A tyrosine sat beside a leucine and a methionine on one helix of the target, a protein adenylyltransferase, forming a hydrophobic patch in an otherwise largely polar site. The binder was an antibody Fv, numbered here sequentially along each chain. Every structure and outcome below reflected a computational view of the interface rather than a laboratory measurement.

Target: MIFTIEEITKRTIPIAIKHGVNRLCLFGSYARNEASDDSDLDFIMDDGDVTSLIKYMSFVQDLEDEFKCHVDLVSSCSHNKEFLNKIKKDVVIIYER

Starting antibody: VH: QVQLQESGPGLVKPSETLSLTCTVSGFIVSLNRWHWVRQAPGKGLEWLGVIIPSGLAGYNTPFTSRLTISVDTSKNQFSLKLSSVTAADTAVYYCARLAISGAQHWGQGTLVTVSS VL: EIVLTQSPDFQSVTPKEKVTITCRASQSVGDRLHWYQQKPDQSPKLLIKHASELISGIPSRFSGSGSGTDFTLTINSLEAEDAATYYCQQDHNLPMTFGQGTKLEIK

The two are predicted to dock like this:
Amino acid sequence: MIFTIEEITKRTIPIAIKHGVNRLCLFGSYARNEASDDSDLDFIMDDGDVTSLIKYMSFVQDLEDEFKCHVDLVSSCSHNKEFLNKIKKDVVIIYER
Amino acid sequence: QVQLQESGPGLVKPSETLSLTCTVSGFIVSLNRWHWVRQAPGKGLEWLGVIIPSGLAGYNTPFTSRLTISVDTSKNQFSLKLSSVTAADTAVYYCARLAISGAQHWGQGTLVTVSS
Amino acid sequence: EIVLTQSPDFQSVTPKEKVTITCRASQSVGDRLHWYQQKPDQSPKLLIKHASELISGIPSRFSGSGSGTDFTLTINSLEAEDAATYYCQQDHNLPMTFGQGTKLEIK
């Protein structure tokens, strides 16, 4: 099943609020409108309240339960600055508190 | 094309540290969740732990004092170190990306024997 | 920790017959119960995700059902290539856990 960005945005916002993330963006194939049935949902966050492994996995699980697909969740505090700069042009902002 | 490949010594002496590396192609290691799973000869699968993109790791309860999982971003690798090994740690060790949105990715597995 | 108990541990089965394997969780895992096949000297292979969703490329003779604590893997018409060990696995809670395995052999 392939979701629209509008659908992803609407369904993700309540989950982002629940977990207290400062900012959530979509990237990857969904953000580029290149997704297939097998595509992961790729998100990058400004962490906010998501500060431990348990909180991270809880957030990821809620997203995976909502969409029934694998979710990659990356922190903007990541050491991979080259990657973060590379994707900036293509991100779609989902939520910002 | 995604590949995961375990590497490391196949023989480890009791009380020493078992050390394995998973080399990944096709994914950026620092952007994904990675797992280690083992299987003693003739036995079932045992989940060892996971490392997430922030570098935080979680371990199965019996291993919390002995197991470390880490990432080397520059080599696109993640690693397992298991200290104070005994014969009970003899197993095939798998590295894996346990995705649910398509095909999962597992290494071929590497047998590590703990013997004096 | 969530314990997964499979039944049976072992089964010898005639080709073309229906096979049923059960997995019982010690507490609810919702639908986060997945089924794997492992053949000798191979890595595990995911067959079914979320209790009932067949993975692309897996033959339609495989199906899964259940939710909460009781789950079933069914092979409707067993083929020789289905001889393997089957595992259930939950990722509802850390630590992730596997069932003890069910070995199927062909008569």

Antibody residues are labelled heavy or light throughout, and all others belong to the target.

The first trial made light p.Met96Tyr in CDR-L3, where the methionine had no steady target contact. Relative to the starting antibody, the mutant was predicted to bind far better, and it became the running best. The tyrosine only grazed Met57, too little to explain the gain, though its ring may have filled space or steadied nearby loops.

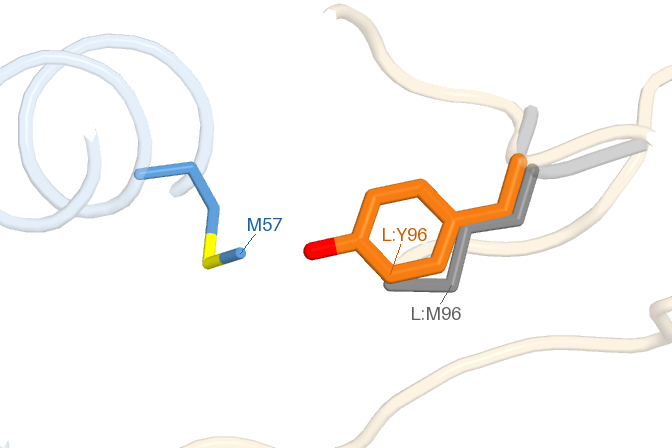
Light p.Met96Tyr near Met57, with the old side chain gray, the new one orange and the target residue blue. In every panel, a dashed line is a polar contact in that particular model; some don't hold up in repeat predictions, and the text doesn't count them.

Next came heavy p.Ile52Phe in CDR-H2, where isoleucine rested against Leu53 and Tyr56. Introducing it raised predicted affinity, and it was carried forward. Phenylalanine kept both contacts and reached Met57, while heavy Arg33 shifted from Tyr56 and Met57 toward His70 and Asp72. Fuller coverage of the hydrophobic patch, or this rearrangement, may have helped.

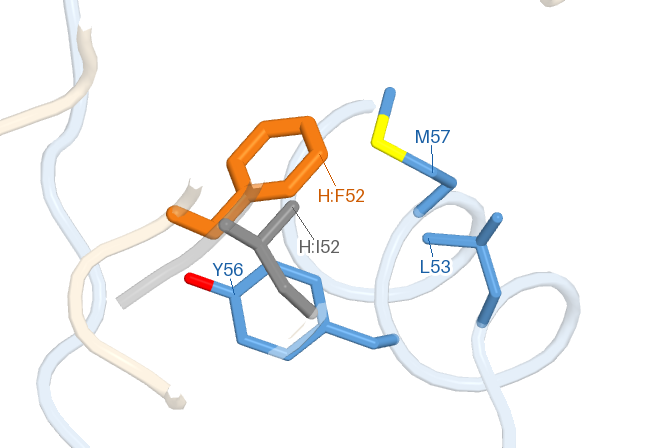
Heavy p.Ile52Phe with target Leu53, Tyr56 and Met57.

Heavy p.Leu31His replaced a CDR-H1 leucine that nestled against Val74, His79 and Phe83. The mutation was predicted to impair binding severely. Histidine retained only Phe83, which heavy Ile28 no longer touched. A polar ring seemed a poor substitute for leucine on this mostly nonpolar surface.

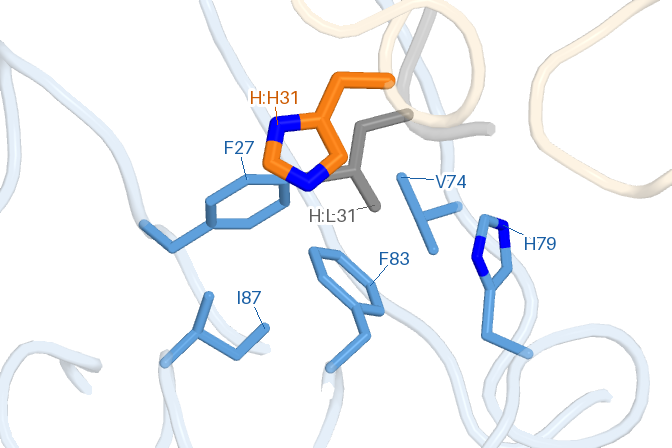
Heavy p.Leu31His among target Phe27, Val74, His79, Phe83 and Ile87.

Heavy p.Asn32His altered the neighbouring asparagine, which just brushed Asp72 on a target strand. There was reason to expect binding neither stronger nor weaker, so the running best stood. Histidine lay against Asp72 and hydrogen-bonded to it, and heavy Arg33 gained a salt bridge there, while heavy Leu31 exchanged His79 for Phe27. The added contacts brought no evident advantage in this background.

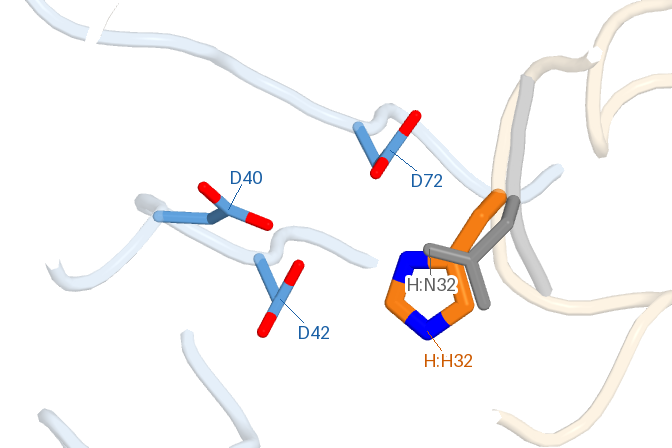
Heavy p.Asn32His with target Asp40, Asp42 and Asp72.

Light p.Arg32Tyr changed a CDR-L1 arginine that leaned on Gln61 and formed salt bridges with Glu64 and Asp65. With this mutation, modelled affinity decreased sharply. The tyrosine could not be placed reliably, so its contacts were unknown, but a neutral ring presumably could not replace a positive charge facing two carboxylates.

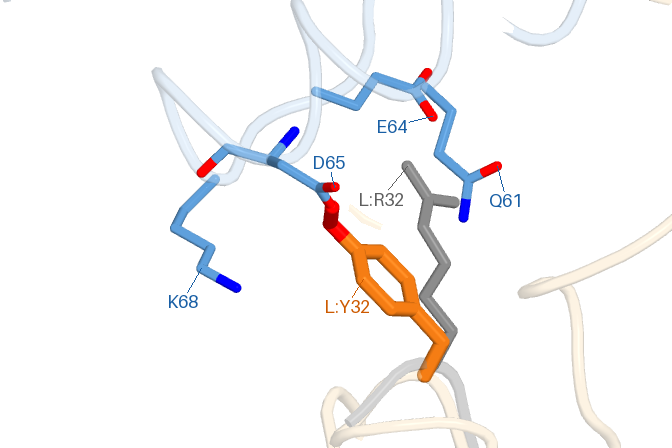
Light p.Arg32Tyr with target Gln61, Glu64, Asp65 and Lys68.

The next trial paired heavy p.Phe52Ile with light p.His92Arg. The phenylalanine had covered Leu53, Tyr56 and Met57, and the CDR-L3 histidine had scarcely reached Gln61. Computed affinity turned out about unchanged, and neither mutation was kept. Isoleucine gave up Met57, heavy Arg33 returned to the hydrophobic patch, and light Arg92 hydrogen-bonded to Gln61 through both backbone and side chain. Gains and losses may have cancelled.

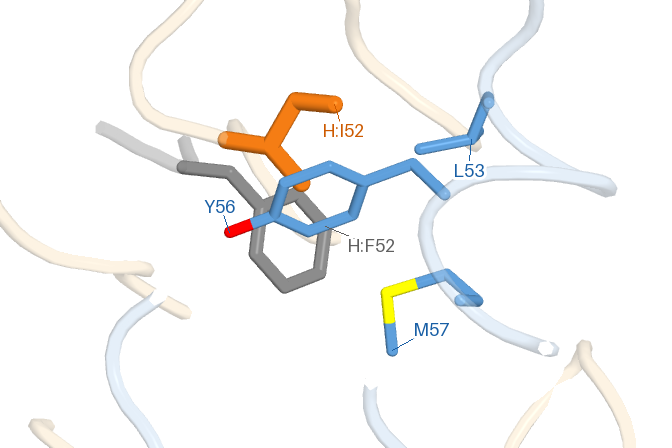
Heavy p.Phe52Ile with target Leu53, Tyr56 and Met57.

Heavy p.Ile28His and light p.Asp31Trp were tried together, replacing a CDR-H1 isoleucine against Phe83 and a CDR-L1 aspartate salt-bridged to Lys68. Relative to the running best, this variant was predicted to bind worse. Histidine still touched Phe83, and tryptophan spread over Glu64 and Lys68 and hydrogen-bonded to Asp65. However, the salt bridge was gone, and heavy Leu31 lost Val74 and His79. Either mutation could have been responsible.

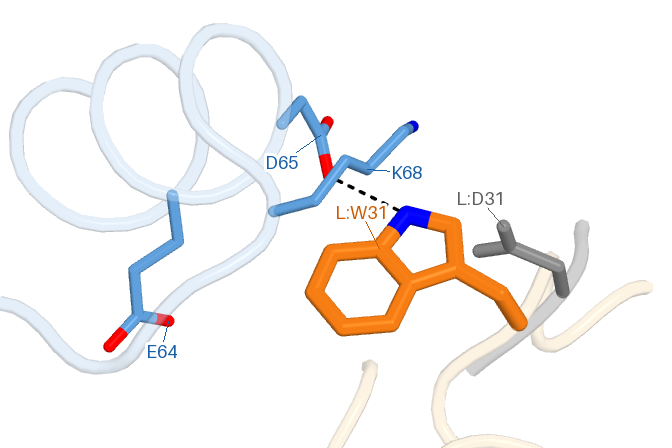
Light p.Asp31Trp with target Glu64, Asp65 and Lys68.

Light p.Arg32Lys revisited the arginine that engaged Gln61, Glu64 and Asp65. Introducing lysine greatly lowered predicted affinity. Only the Asp65 salt bridge survived. Positive charge alone appeared insufficient, perhaps because arginine's longer reach and broad guanidinium group let it serve several helix residues at once.

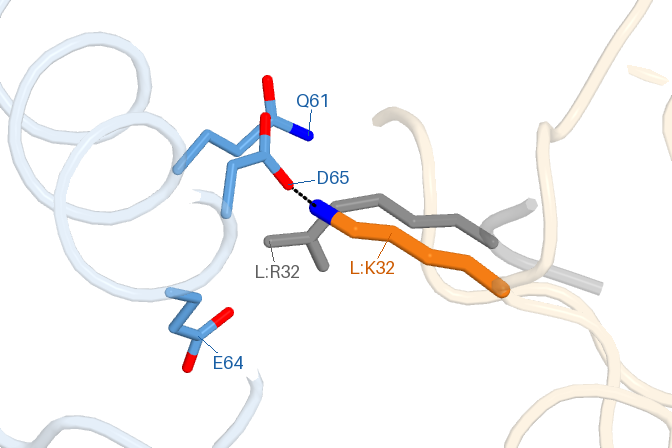
Light p.Arg32Lys with target Gln61, Glu64 and Asp65.

Light p.Asp31Pro changed only the aspartate paired with Lys68. It was predicted to impair binding. Proline made no lasting target contact. As with tryptophan, losing the charge pair was a plausible cause, and proline might also have constrained the loop.

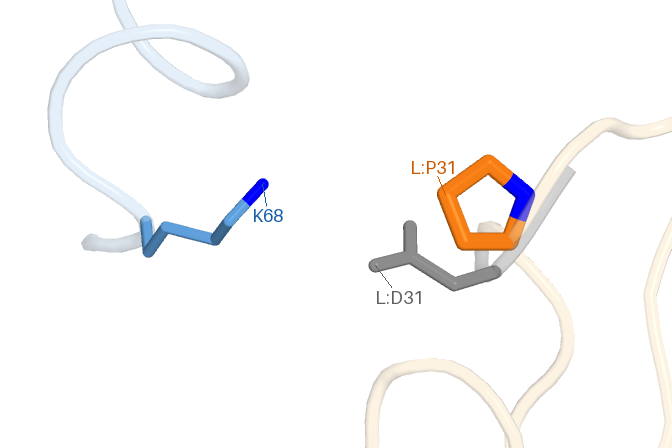
Light p.Asp31Pro with target Lys68.

Heavy p.Asn32His and heavy p.Phe52Ile were then combined, replacing the asparagine at the edge of Asp72 and the phenylalanine on Leu53, Tyr56 and Met57. There was reason to expect stronger binding, and the pair entered the running best. Histidine pressed against Asp72 and hydrogen-bonded to it. Isoleucine held Leu53 and Tyr56, heavy Arg33 regained Tyr56 and Met57, and heavy Pro53 met Tyr56. Since histidine alone had been neutral and phenylalanine had earlier beaten isoleucine, the mutations seemed interdependent. Perhaps, with histidine attending to Asp72, heavy Arg33 was more useful on the helix, where isoleucine left it room.

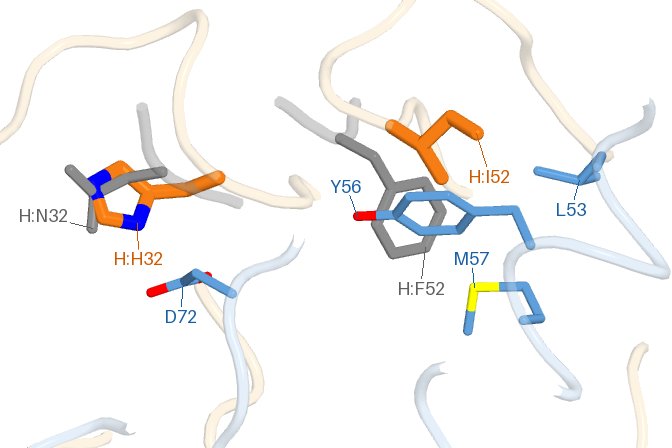
Heavy p.Phe52Ile and heavy p.Asn32His with target Leu53, Tyr56, Met57 and Asp72.

Heavy p.His32Tyr came with light p.Asp91Tyr, exchanging the histidine bonded to Asp72 and a CDR-L3 aspartate that skimmed Gln61. With both in place, computed affinity fell steeply. Heavy Tyr32 touched Asp72 without a hydrogen bond, light Tyr91 remained marginal, and light Arg32 lost its bridge to Glu64. The missing Asp72 bond was a reasonable suspect, though this trial did not isolate it.

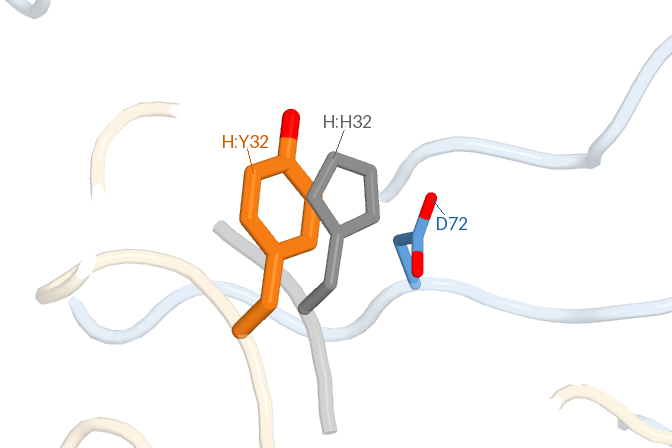
Heavy p.His32Tyr with target Asp72.

Light p.Asp91Ile and light p.His92Tyr changed two neighbours facing Gln61, the first hardly touching it and the second making a backbone hydrogen bond. Modelled affinity turned out essentially unchanged, and the running best stayed. The backbone bond passed to light Ile91, suggesting that these side chains mattered little. Light Arg32 again lost its Glu64 bridge, so that loss alone was unlikely to explain the earlier large drops.

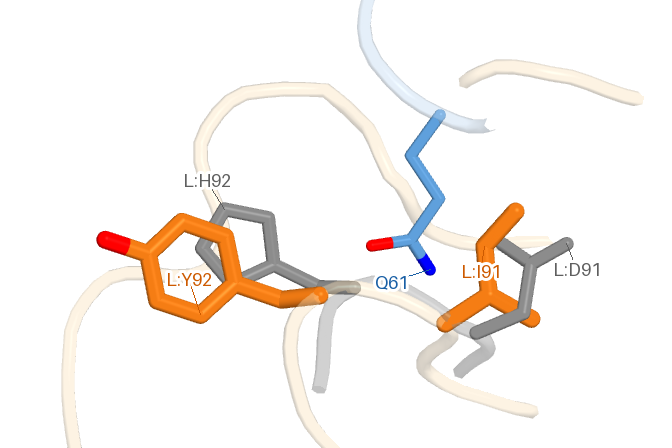
Light p.Asp91Ile and light p.His92Tyr with target Gln61.

Heavy p.Leu56Arg and heavy p.Ala99Ser replaced a CDR-H2 leucine lying on Ser52 and Leu53 and a CDR-H3 alanine against His70. Relative to the running best, the variant was predicted to bind about the same, and it was set aside. Arginine kept Ser52 and traded Leu53 for a hydrogen bond to the Thr51 backbone, possibly an even exchange. Serine, small like alanine, preserved the His70 contact.

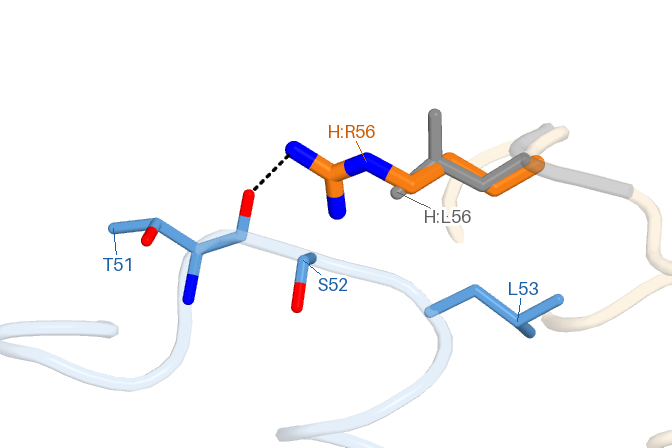
Heavy p.Leu56Arg with target Thr51, Ser52 and Leu53.

Heavy p.Ala57Ser added a hydroxyl to a CDR-H2 residue in glancing contact with Leu53. Introducing it left predicted affinity about where it was, and it was not retained. Serine was equally peripheral, and its hydroxyl apparently found no partner on the target.

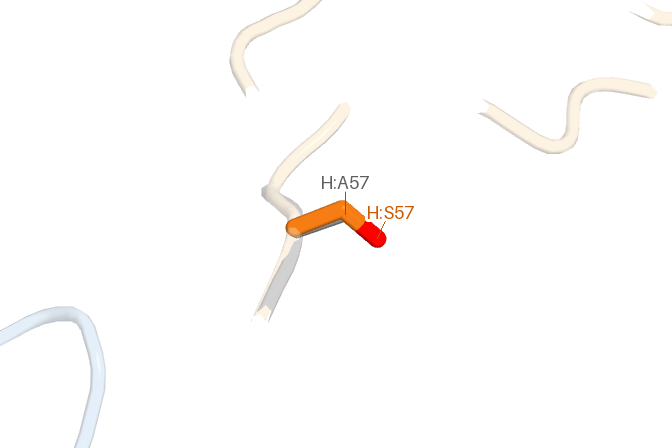
Heavy p.Ala57Ser, with no target residue near enough to be drawn.

Heavy p.His32Tyr was also paired with heavy p.Ser101His, replacing the histidine bonded to Asp72 and a CDR-H3 serine that faintly touched Asp38. Together they were predicted to impair binding greatly. Heavy His101 contacted Glu64, Lys68, Cys69 and His70 and hydrogen-bonded to the Lys68 backbone, while light His50 lost Lys68. Heavy Tyr32 again lacked the Asp72 hydrogen bond. Two large predicted losses sharing this tyrosine pointed toward it, although it was never tested alone.

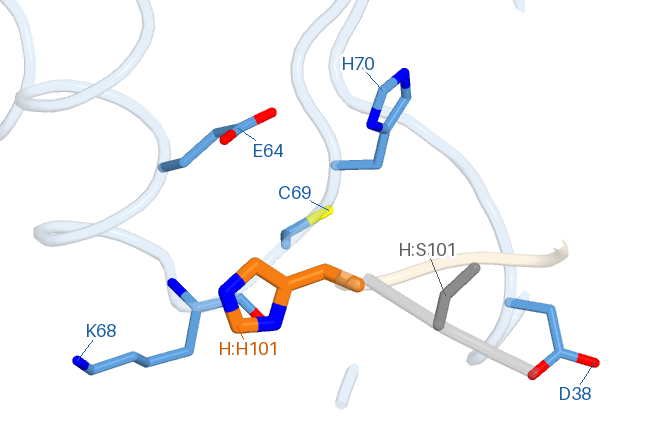
Heavy p.Ser101His with target Asp38, Glu64, Lys68, Cys69 and His70.

The best design overall differed from the start by light p.Met96Tyr and heavy p.Asn32His, with heavy position 52 back at isoleucine. Its interface was confidently modelled, and it was predicted to bind far better than the starting antibody.

Final antibody: VH: QVQLQESGPGLVKPSETLSLTCTVSGFIVSLHRWHWVRQAPGKGLEWLGVIIPSGLAGYNTPFTSRLTISVDTSKNQFSLKLSSVTAADTAVYYCARLAISGAQHWGQGTLVTVSS VL: EIVLTQSPDFQSVTPKEKVTITCRASQSVGDRLHWYQQKPDQSPKLLIKHASELISGIPSRFSGSGSGTDFTLTINSLEAEDAATYYCQQDHNLPYTFGQGTKLEIK

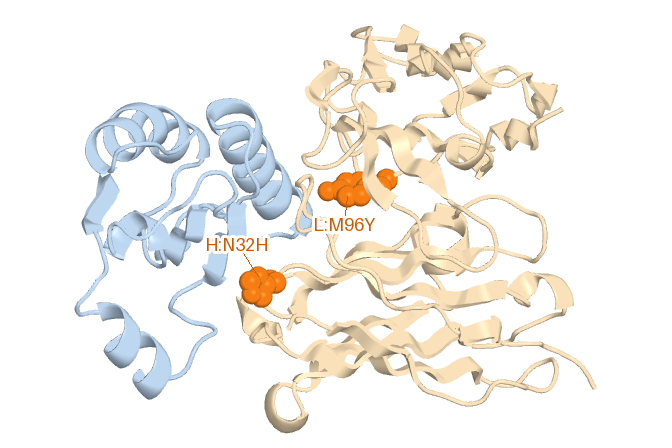
The final complex, with the target pale blue, the antibody pale orange and the side chains that differ from the start as orange spheres.

The predictions favored a binder that matched each part of this mixed surface. Nonpolar side chains covered the hydrophobic patches, with heavy Leu31 on Val74 and Phe83, and heavy Ile52, heavy Pro53 and heavy Leu56 around Leu53 and Tyr56. Arginines met the acids, with light Arg32 at Glu64 and Asp65 and, though neither was varied, heavy Arg33 at Glu64 and heavy Arg97 at Asp40 and Asp72. Light Asp31 supplied the opposite charge for Lys68. Tyrosine was strongly preferred to methionine at light 96 despite scant contact, and a hydrogen-bonding histidine at heavy 32 paid off when heavy 52 was isoleucine.

The mutations tried at light 91 and 92 and at heavy 56, 57 and 99 were tolerated without gain. The predictions argued against histidine at heavy 31, against replacing light Arg32 even with lysine, against removing the acid at light 31 and, less certainly, against tyrosine at heavy 32.